# Study guide: building a binder for RuvC

The target is crossover junction endodeoxyribonuclease RuvC from Holospora.

Target sequence: MYGRVRSSKFFGDRKLSIFCERRILGLDPGLNYTGWAIISTHSVDRFVCKAFGRIKTNKAQDISMRLVHIHEALLSVCQTWTPHCAAVEQIFVNANPNSSLKLGLARGVALMTPGCFKISVTEYSANTIKKSVTGSGHASKEQVLQMLQRIFHTTPPSYDCSDALAVALCHGFHQK
Starting binder sequence: EPERYAKFDLRLRVRRPDGTETWVDMEVYVQSDDPEELEQLRRMAPSGDYAAGLREFAAALEALLQ

Predicted complex (target, then binder):
């Protein structure tokens, strides 16, 4: 990989002389469905959607194999699109411990897998993601989707995909 | 206005150490604003199914984007 940000310090104070494409992986973990999205940029505030999707595990398989399946699928996403960084929504643990545990299992795999490629994963609160995308931390999923449609000219077919895309965009706005 | 992505239904083989195989299903949507590129992507998956493994999909995609 040539022309990276670190090389911008090559000759004194010339850190703005080289810009590289930056690809961001957004993640929406879930044991049944894990959403993912890839966006790219060559500038600080212009983003292009490259791809998105979701991983569908088989409920008839035991949990350990379902986690292996999520891991293998995310390995393929990282190998195909070679993201430079990743982002995920922070979880909120409430009084529903069973669903929180299952989400935690899927989330652990989603964090670990980019780590295999030495890709850091940044976490954002739901309010931060919504505020970054729509201007309001209390926006509905429909309002988020509508804004993503305007920004990326795409209609993701499920909230797993659109939520992953929103997280990726949020990270794009928070990167320098 | 038509969608700017092509859909691929992928099936990834996962082989256990004991030699048994399982599968994980993925939906992959590849976006393009270039109508010719989008048409080529859709020809790769004529029925919306692409039953190849990771290597075949990645190689086909790389060849398209040359």
């Amino acid at each position: 990989m040539y022309g990276r940000v670190r090389s911008s310090k090559f000759f004194g104070d010339r850190k703005l002389s080289i810009f590289c494409e930056r690809r961001i992986l957004g993640l929406d973990p879930g044991l049944n469905y894990t959403g993912w999205a890839i966006i790219s940029t060559h500038s600080v505030d212009r983003f292009v959607c490259k791809a998105f999707g979701r991983i569908k595990t088989n409920k008839a398989q035991d949990i350990s194999m379902r986690l292996v399946h999520i891991h293998e699928a995310l390995l393929s996403v990282c190998q195909t699109w070679t993201p430079h960084c990743a982002a995920v929504e922070q979880i909120f643990v409430n009084a529903n411990p069973n669903s929180s545990l299952k989400l935690g299992l899927a989330r652990g795999v989603a964090l670990m897998t980019p780590g295999c490629f030495k890709i850091s994963v940044t976490e954002y609160s739901a309010n931060t993601i919504k505020k970054s995308v729509t201007g309001s931390g209390h926006a509905s999923k429909e309002q988020v989707l509508q804004m993503l449609q305007r920004i990326f000219h795409t209609t993701p077919p499920s909230y797993d995909c659109s939520d992953a895309l929103a997280v990726a965009l949020c990270h794009g706005f928070h990167q320098k | 206005e038509p969608e700017r992505y092509a859909k691929f239904d992928l099936r990834l083989r996962v082989r256990r150490p004991d030699g048994t195989e399982t599968w994980v299903d993925m939906e992959v949507y590849v976006q393009s604003d270039d109508p010719e590129e989008l048409e080529q992507l859709r020809r790769m998956a004529p029925s919306g199914d692409y039953a190849a493994g990771l290597r075949e999909f990645a190689a086909a995609l790389e060849a398209l984007l040359q």

Every structure and every binding outcome below is computed; nothing here has been measured.

## The leading loop and the second strand

Trial 1. True or false: changing glutamate 3 to leucine, in the loop that opens the binder, and tyrosine 29 to histidine, in strand 2, would outperform the template, here the starting design, in predicted binding.

Result: False; it is predicted to underperform by a large margin, and the template stands. In the template, the binder's Glu3 hydrogen-bonds to the target's Thr155, both backbone and side chain. Tyr29 pairs backbone to backbone with the target's Phe52 and lies against Phe52, Gly53 and Pro157. The variant is no longer placed confidently, so its new contacts can't be read. Leucine cannot replace glutamate's hydrogen bonds, which may contribute, but the two changes are not separated.

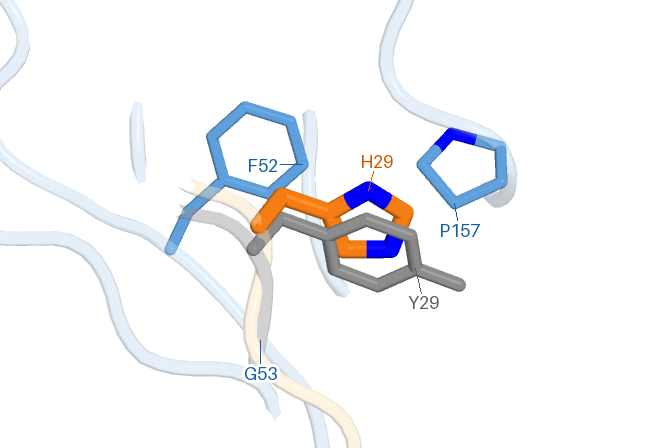
Close-up of tyrosine 29 to histidine, with the old side chain in gray, the new one in orange and the target's Phe52, Gly53 and Pro157 in blue. Dashes in these pictures mark polar contacts in a single prediction; the discussion ignores those that don't recur across predictions.

Trial 2. Real talk, are tryptophan 23 to alanine, valine 24 to leucine and aspartate 25 to tryptophan, three neighbors in strand 2, bad news for binding?

Result: Yes, predicted binding suffers, and the template stays. Residue 23 is only close to the target's His69 before and after. Leu24 keeps Val24's contact with His69 and adds Ile55. Trp25 keeps the backbone pairing with the target's Lys56 but loses the side-chain contact there. Nearby, the binder's Glu27 loses its salt bridge to Lys56, while Gln31 gains contact with Lys50. Losing aspartate's negative charge beside a positive lysine may hurt, though three changes came together.

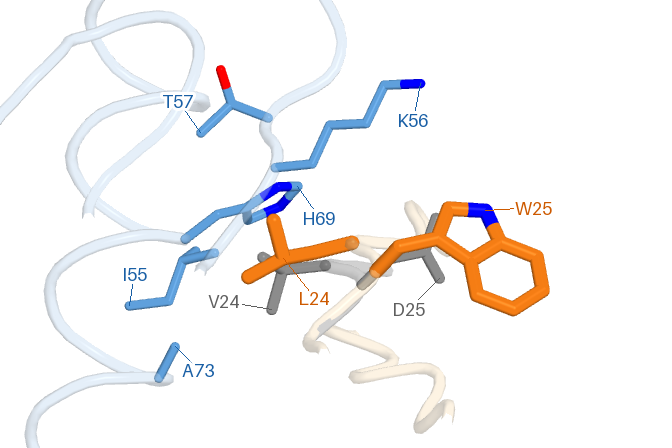
Close-up of valine 24 to leucine and aspartate 25 to tryptophan, with the target's Ile55, Lys56, Thr57, His69 and Ala73.

Trial 3. Explain what arginine 4 to proline in the opening loop, proline 46 to arginine in helix 1 and glutamate 62 to arginine in helix 2 do to the binding of the binder.

Result: Together they are predicted to enhance it, and this variant becomes the template. Arg4 rests against the target's His153; Pro4 rests against Thr154 instead, and the neighboring Glu3 adds contact with Thr155. Position 46 has no lasting target contact either way. Glu62 has none, whereas Arg62 hydrogen-bonds to the backbone of the target's Gln79. Arginine's longer side chain may explain that new reach, but the trial can't say which change matters most.

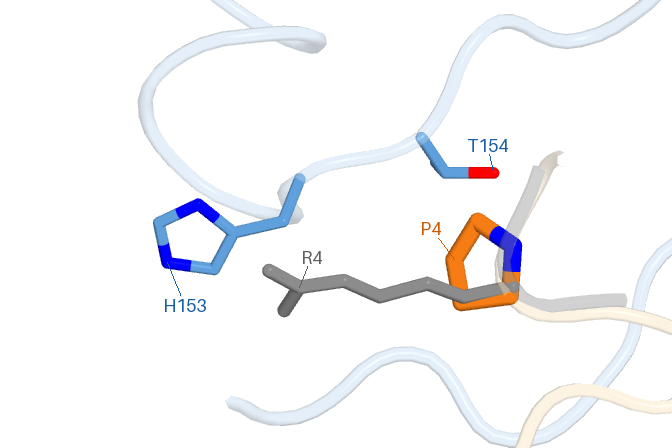
Close-up of arginine 4 to proline, with the target's His153 and Thr154.

## The second strand and the second helix

Trial 4. Tighter or looser binding after glutamine 31 to methionine in strand 2, with leucine 54 to alanine and alanine 58 to proline in helix 2?

Result: Neither, really; the prediction is about level, and the template stays. Met31 keeps its backbone pairing with the target's Lys50 and touches Cys49, Lys50 and Thr154, but gives up Gln31's hydrogen bonds to Thr154 and the Phe152 backbone. Helix 2 loses its contacts with Ser76 (from 54) and Thr80 (from 58). Elsewhere, Glu3 gains Thr154, Tyr5 loses its bond to the Thr155 backbone, and Val28 loses Trp81. Methionine's bulk may partly offset the lost polar contacts.

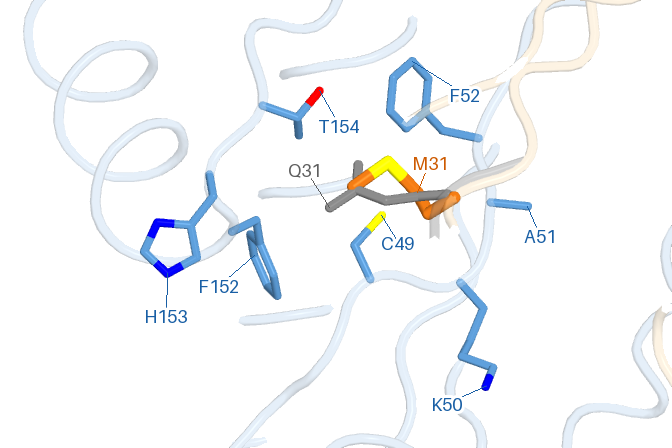
Close-up of glutamine 31 to methionine, with the target's Cys49, Lys50, Ala51, Phe52, Phe152, His153 and Thr154.

Trial 5. Tell me plainly whether tyrosine 29 to phenylalanine in strand 2, with arginine 62 to asparagine in helix 2, helps or harms the binder's binding.

Result: Neither, really; predicted binding is about the same, so the template stays. Phe29 keeps all of Tyr29's contacts with the target's Phe52, Gly53 and Pro157. Asn62 loses the hydrogen bond to the Gln79 backbone, and the binder's Glu27 loses its contacts with Lys56. The aromatic ring, rather than the hydroxyl, may be what position 29 needs.

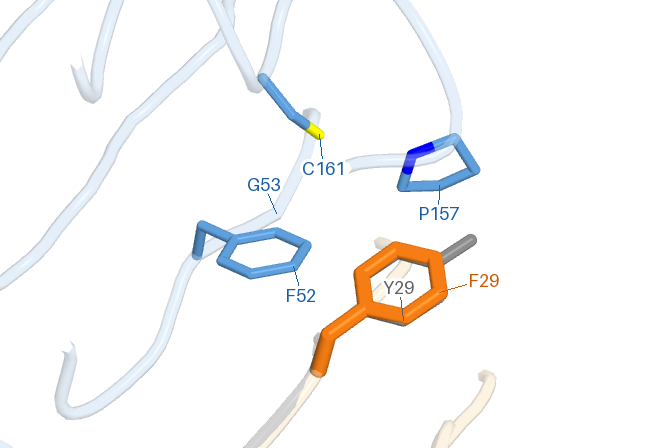
Close-up of tyrosine 29 to phenylalanine, with the target's Phe52, Gly53, Pro157 and Cys161.

Trial 6. Could you possibly give me your verdict on tyrosine 5 to arginine in strand 1, with valine 24 and glutamate 27 both to histidine in strand 2: a help, a hindrance, or neither for binding the target?

Result: A hindrance, and a large one by prediction; the template stays. In it, Tyr5 touches the target's Phe52 and hydrogen-bonds to the Thr155 backbone, Val24 touches His69, and Glu27 pairs with Arg54 while forming salt bridges to Arg54 and Lys56. The variant has no reliable placement to compare. Histidine lacks glutamate's negative charge, a likely handicap beside two positive residues, though the other changes may share the blame.

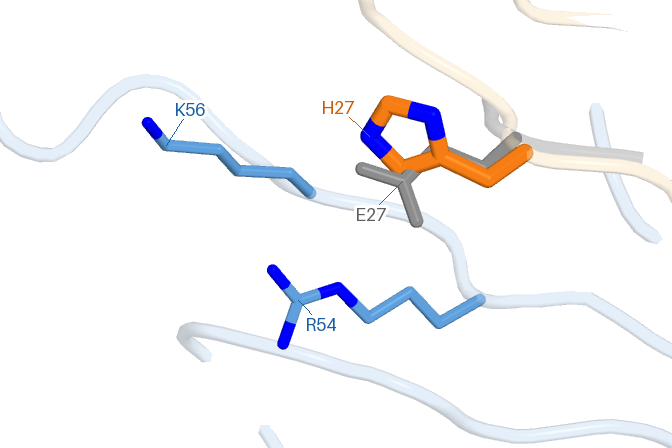
Close-up of glutamate 27 to histidine, with the target's Arg54 and Lys56.

## The strand's center and its edges

Trial 7. True or false: changing methionine 26 to glutamine and glutamine 31 to alanine, both in strand 2, and glycine 48 to arginine, in a loop, would outperform the template in predicted binding.

Result: False; it is predicted to underperform, and the template stays. Gln26 gains a hydrogen bond to the target's Trp36 and keeps Ile55, but loses Ala73 and Val77. Ala31 keeps the backbone pairing with Lys50 and contact with Cys49, losing everything at Phe152 and Thr154. Position 48 has no lasting contact either way. Elsewhere, Glu3 gains a bond to Thr154 and Leu61 gains Thr80, while Val14, Arg16 and Thr22 each lose a contact, with Glu72, Met65 and His69 respectively. Alanine is probably too small to do glutamine's work.

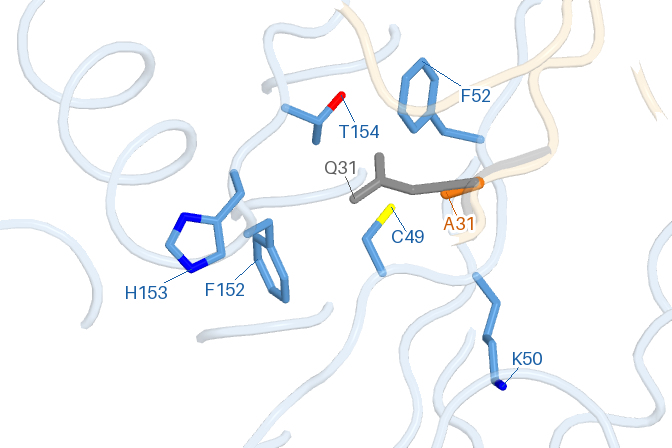
Close-up of glutamine 31 to alanine, with the target's Cys49, Lys50, Phe52, Phe152, His153 and Thr154.

Trial 8. Real talk, is proline 4 to glutamate in the opening loop, with tyrosine 29 to phenylalanine in strand 2, bad news for binding?

Result: Yes, predicted binding suffers, and the template stays. Pro4 rests against the target's Thr154; Glu4 is merely near His153. Phe29 again keeps Tyr29's contacts. Tyr5 loses its bond to the Thr155 backbone and Glu27 its contacts with Lys56, while Val24 gains Thr57. Since Phe29 also appears in a variant that ties, suspicion falls on position 4, without proof.

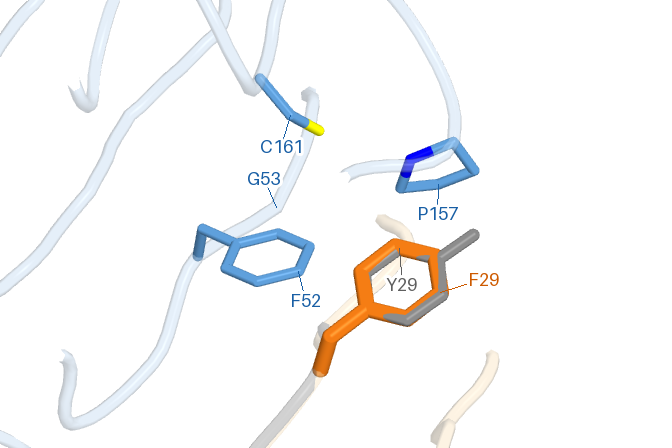
Close-up of tyrosine 29 to phenylalanine, made here alongside proline 4 to glutamate, with the target's Phe52, Gly53, Pro157 and Cys161.

Trial 9. Explain what leucine 12 to arginine in strand 1 and valine 30 to proline in strand 2 do to the binding of the binder.

Result: They are predicted to impair it severely, and the template stays. Leu12 sits against the target's Ala73, and Val30 against Trp81. With both changed, the model finds no dependable placement. A charged arginine probably suits the nonpolar Ala73 poorly, but the proline could be equally to blame.

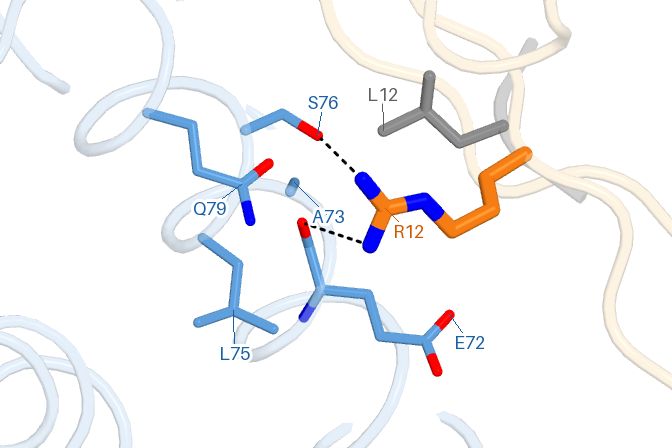
Close-up of leucine 12 to arginine, with the target's Glu72, Ala73, Leu75, Ser76 and Gln79.

Trial 10. Tighter or looser binding after arginine 16 to phenylalanine in strand 1, with methionine 26 to isoleucine and tyrosine 29 to leucine in strand 2?

Result: Looser, by a large predicted margin; the template stays. There, Arg16 touches the target's Met65, Met26 touches Ile55, Ala73 and Val77, and Tyr29 holds Phe52, Gly53 and Pro157. The variant's pose is too uncertain to show what replaces them. Leucine has no aromatic ring, which may matter at 29, though three changes are mixed here.

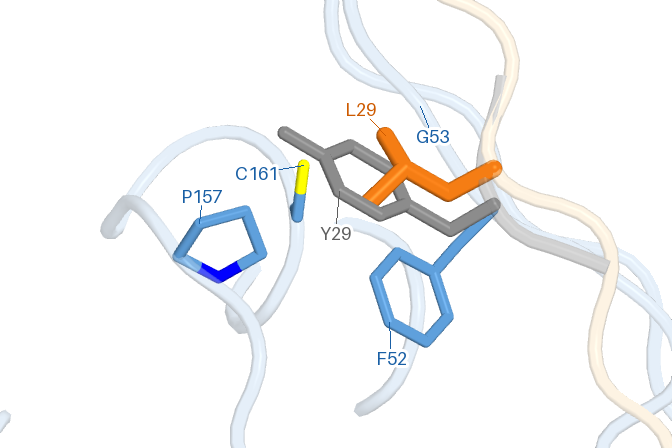
Close-up of tyrosine 29 to leucine, with the target's Phe52, Gly53, Pro157 and Cys161.

## The first strand, the second helix and their surroundings

Trial 11. Tell me plainly whether valine 14 to histidine in strand 1, with alanine 58 to arginine in helix 2, helps or harms the binder's binding.

Result: Helps, according to the prediction, and this variant becomes the template. His14 trades Val14's contacts with the target's His69 and Glu72 for one with Met65. Arg58 keeps Ala58's contact with Thr80 and adds Gln79, including a hydrogen bond. Arg16 swaps Met65 for a salt bridge to Asp62, and Thr22 gains contact with Met65 and His69; Met26 loses Ile55 and Val28 loses Trp81. Arginine's length and polarity may account for the gain at Gln79, but the changes are not separated.

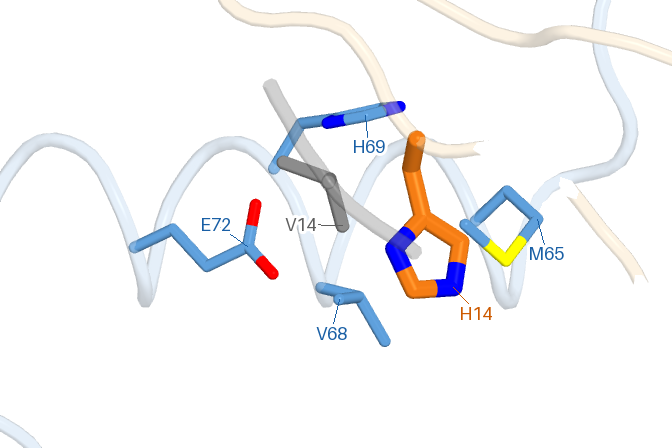
Close-up of valine 14 to histidine, with the target's Met65, Val68, His69 and Glu72.

Trial 12. Could you possibly give me your verdict on proline 2 to aspartate in the opening loop, with tryptophan 23 and glutamine 31 both to valine in strand 2: a help, a hindrance, or neither for binding the target?

Result: A hindrance, by prediction; the template stays. Position 2 has no lasting contact either way. Trp23 touches the target's Asn58, and its backbone hydrogen-bonds to Gln61 and His69; Val23 is only near His69. Val31 keeps the pairing with Lys50 and touches Cys49, Lys50 and Phe52, but loses Thr154 and the bond to the Phe152 backbone. Tyr5, Arg16 and Thr22 also lose contacts, while Glu3 and Met26 gain some. Valine is smaller than glutamine and nonpolar, which may be why it falls short at 31.

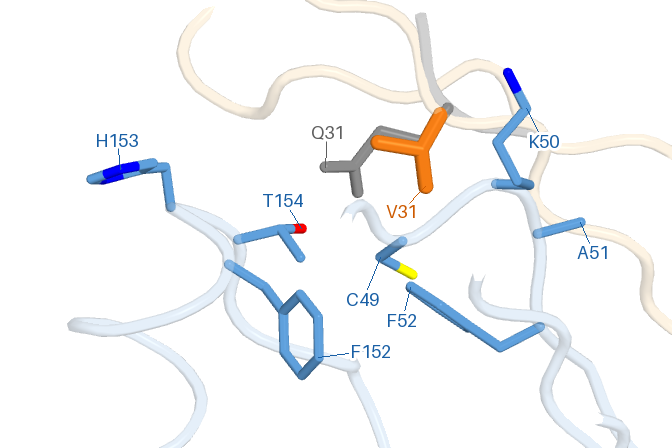
Close-up of glutamine 31 to valine, with the target's Cys49, Lys50, Ala51, Phe52, Phe152, His153 and Thr154.

Trial 13. True or false: changing valine 24 to isoleucine in strand 2, with leucine 54 to valine and arginine 58 to glycine in helix 2, would outperform the template in predicted binding.

Result: False; it is predicted to underperform, and the template stays. Ile24 keeps the target's His69 but loses Thr57. Val54 keeps Ser76. Gly58 loses Gln79 and is left merely near Thr80. Arg16 trades its Asp62 salt bridge for Met65, Met26 gains Trp36, Thr22 loses its packing against His69, and Trp23 loses Asn58. Glycine has no side chain to reach Gln79, a plausible part of the loss.

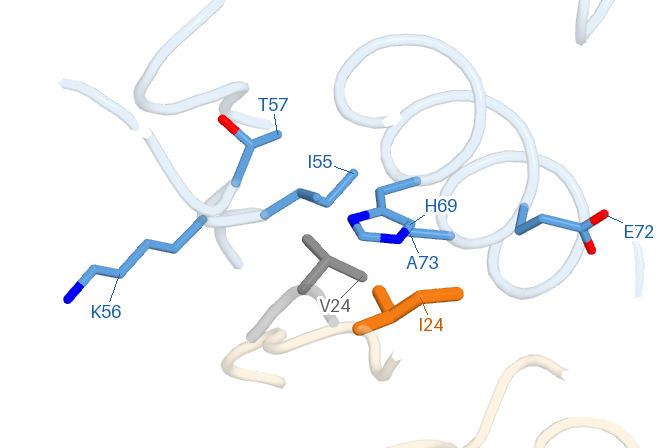
Close-up of valine 24 to isoleucine, with the target's Ile55, Lys56, Thr57, His69, Glu72 and Ala73.

Trial 14. Real talk, are glutamate 3 to aspartate in the opening loop, arginine 16 to glutamine in strand 1 and methionine 26 to histidine in strand 2 bad news for binding?

Result: No, it's neutral news: predicted binding is about the same, and the template stays. Asp3 keeps the hydrogen bond to the Thr155 backbone but not the one to its side chain. Gln16 touches the target's Met65 instead of bridging to Asp62. His26 keeps Ala73 and adds Ile55 and Trp36, with a hydrogen bond to the latter. Pro4 gains His153, while Glu27 and Tyr29 lose contact with Arg54 and Gly53 in part or whole. Histidine's polar, aromatic side chain may offset losses elsewhere.

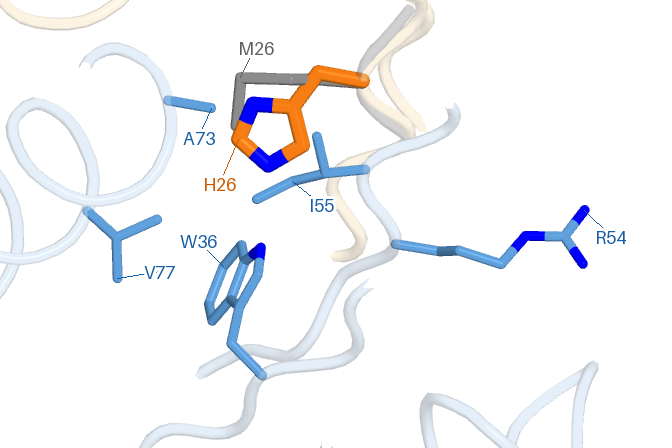
Close-up of methionine 26 to histidine, with the target's Trp36, Arg54, Ile55, Ala73 and Val77.

Trial 15. Explain what histidine 14 to tyrosine in strand 1, tyrosine 29 to lysine in strand 2 and leucine 54 to methionine in helix 2 do to the binding of the binder.

Result: They are predicted to impair it severely, and the template stays. In it, His14 touches the target's Met65, Tyr29 holds Phe52, Gly53 and Pro157, and Leu54 touches Ser76. The variant gives no trustworthy pose. Lysine replaces an aromatic ring with a charged chain, a likely problem at 29, though the other changes may add to it.

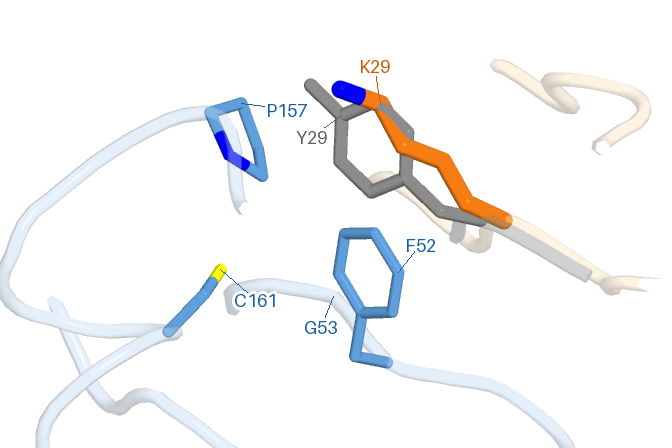
Close-up of tyrosine 29 to lysine, with the target's Phe52, Gly53, Pro157 and Cys161.

## The whole interface

The best design overall is the variant from trial 11. It carries proline 4, histidine 14, arginine 46, arginine 58 and arginine 62, and is predicted to bind better than the starting design.

Final binder sequence: EPEPYAKFDLRLRHRRPDGTETWVDMEVYVQSDDPEELEQLRRMARSGDYAAGLREFRAALRALLQ

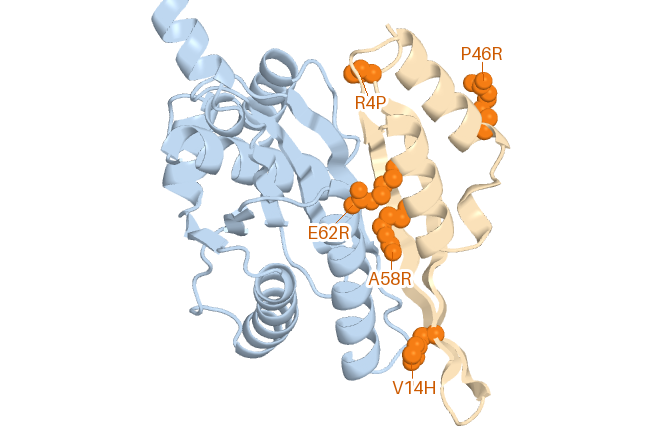
The whole final complex, with the target in pale blue, the binder in pale orange and the side chains that differ from the start as orange spheres.

## What this target wants from a binder

The predictions favor a binder whose strand 2 pairs with the target's strand from Lys50 to Lys56. Position 29 wants an aromatic side chain against Phe52, Gly53 and Pro157: phenylalanine appears in a tie, while histidine, leucine and lysine all appear in variants that fall far behind. Position 27 suits a negative charge facing Arg54 and Lys56, though losing the Lys56 contact alone need not be costly. At 31, glutamine is the safest choice; methionine appears in a tie, alanine and valine only in weaker variants.

In the opening loop, an acid at 3 suits Thr155, and proline at 4 looks better than glutamate. Nonpolar residues at 12 and 30 fit Ala73 and Trp81. Position 26 seems to accept methionine or histidine. On helix 2, arginine at 58 reaches Gln79 and appears worth keeping; arginine at 62 is less clearly needed, and 54 seems tolerant.

The predictions advise against losing the ring at 29, the charge at 27 or the bulk at 31, and against placing a charge at 12 or a proline at 30. Most of these changes were tried in company, so each lesson is a lead to test one change at a time.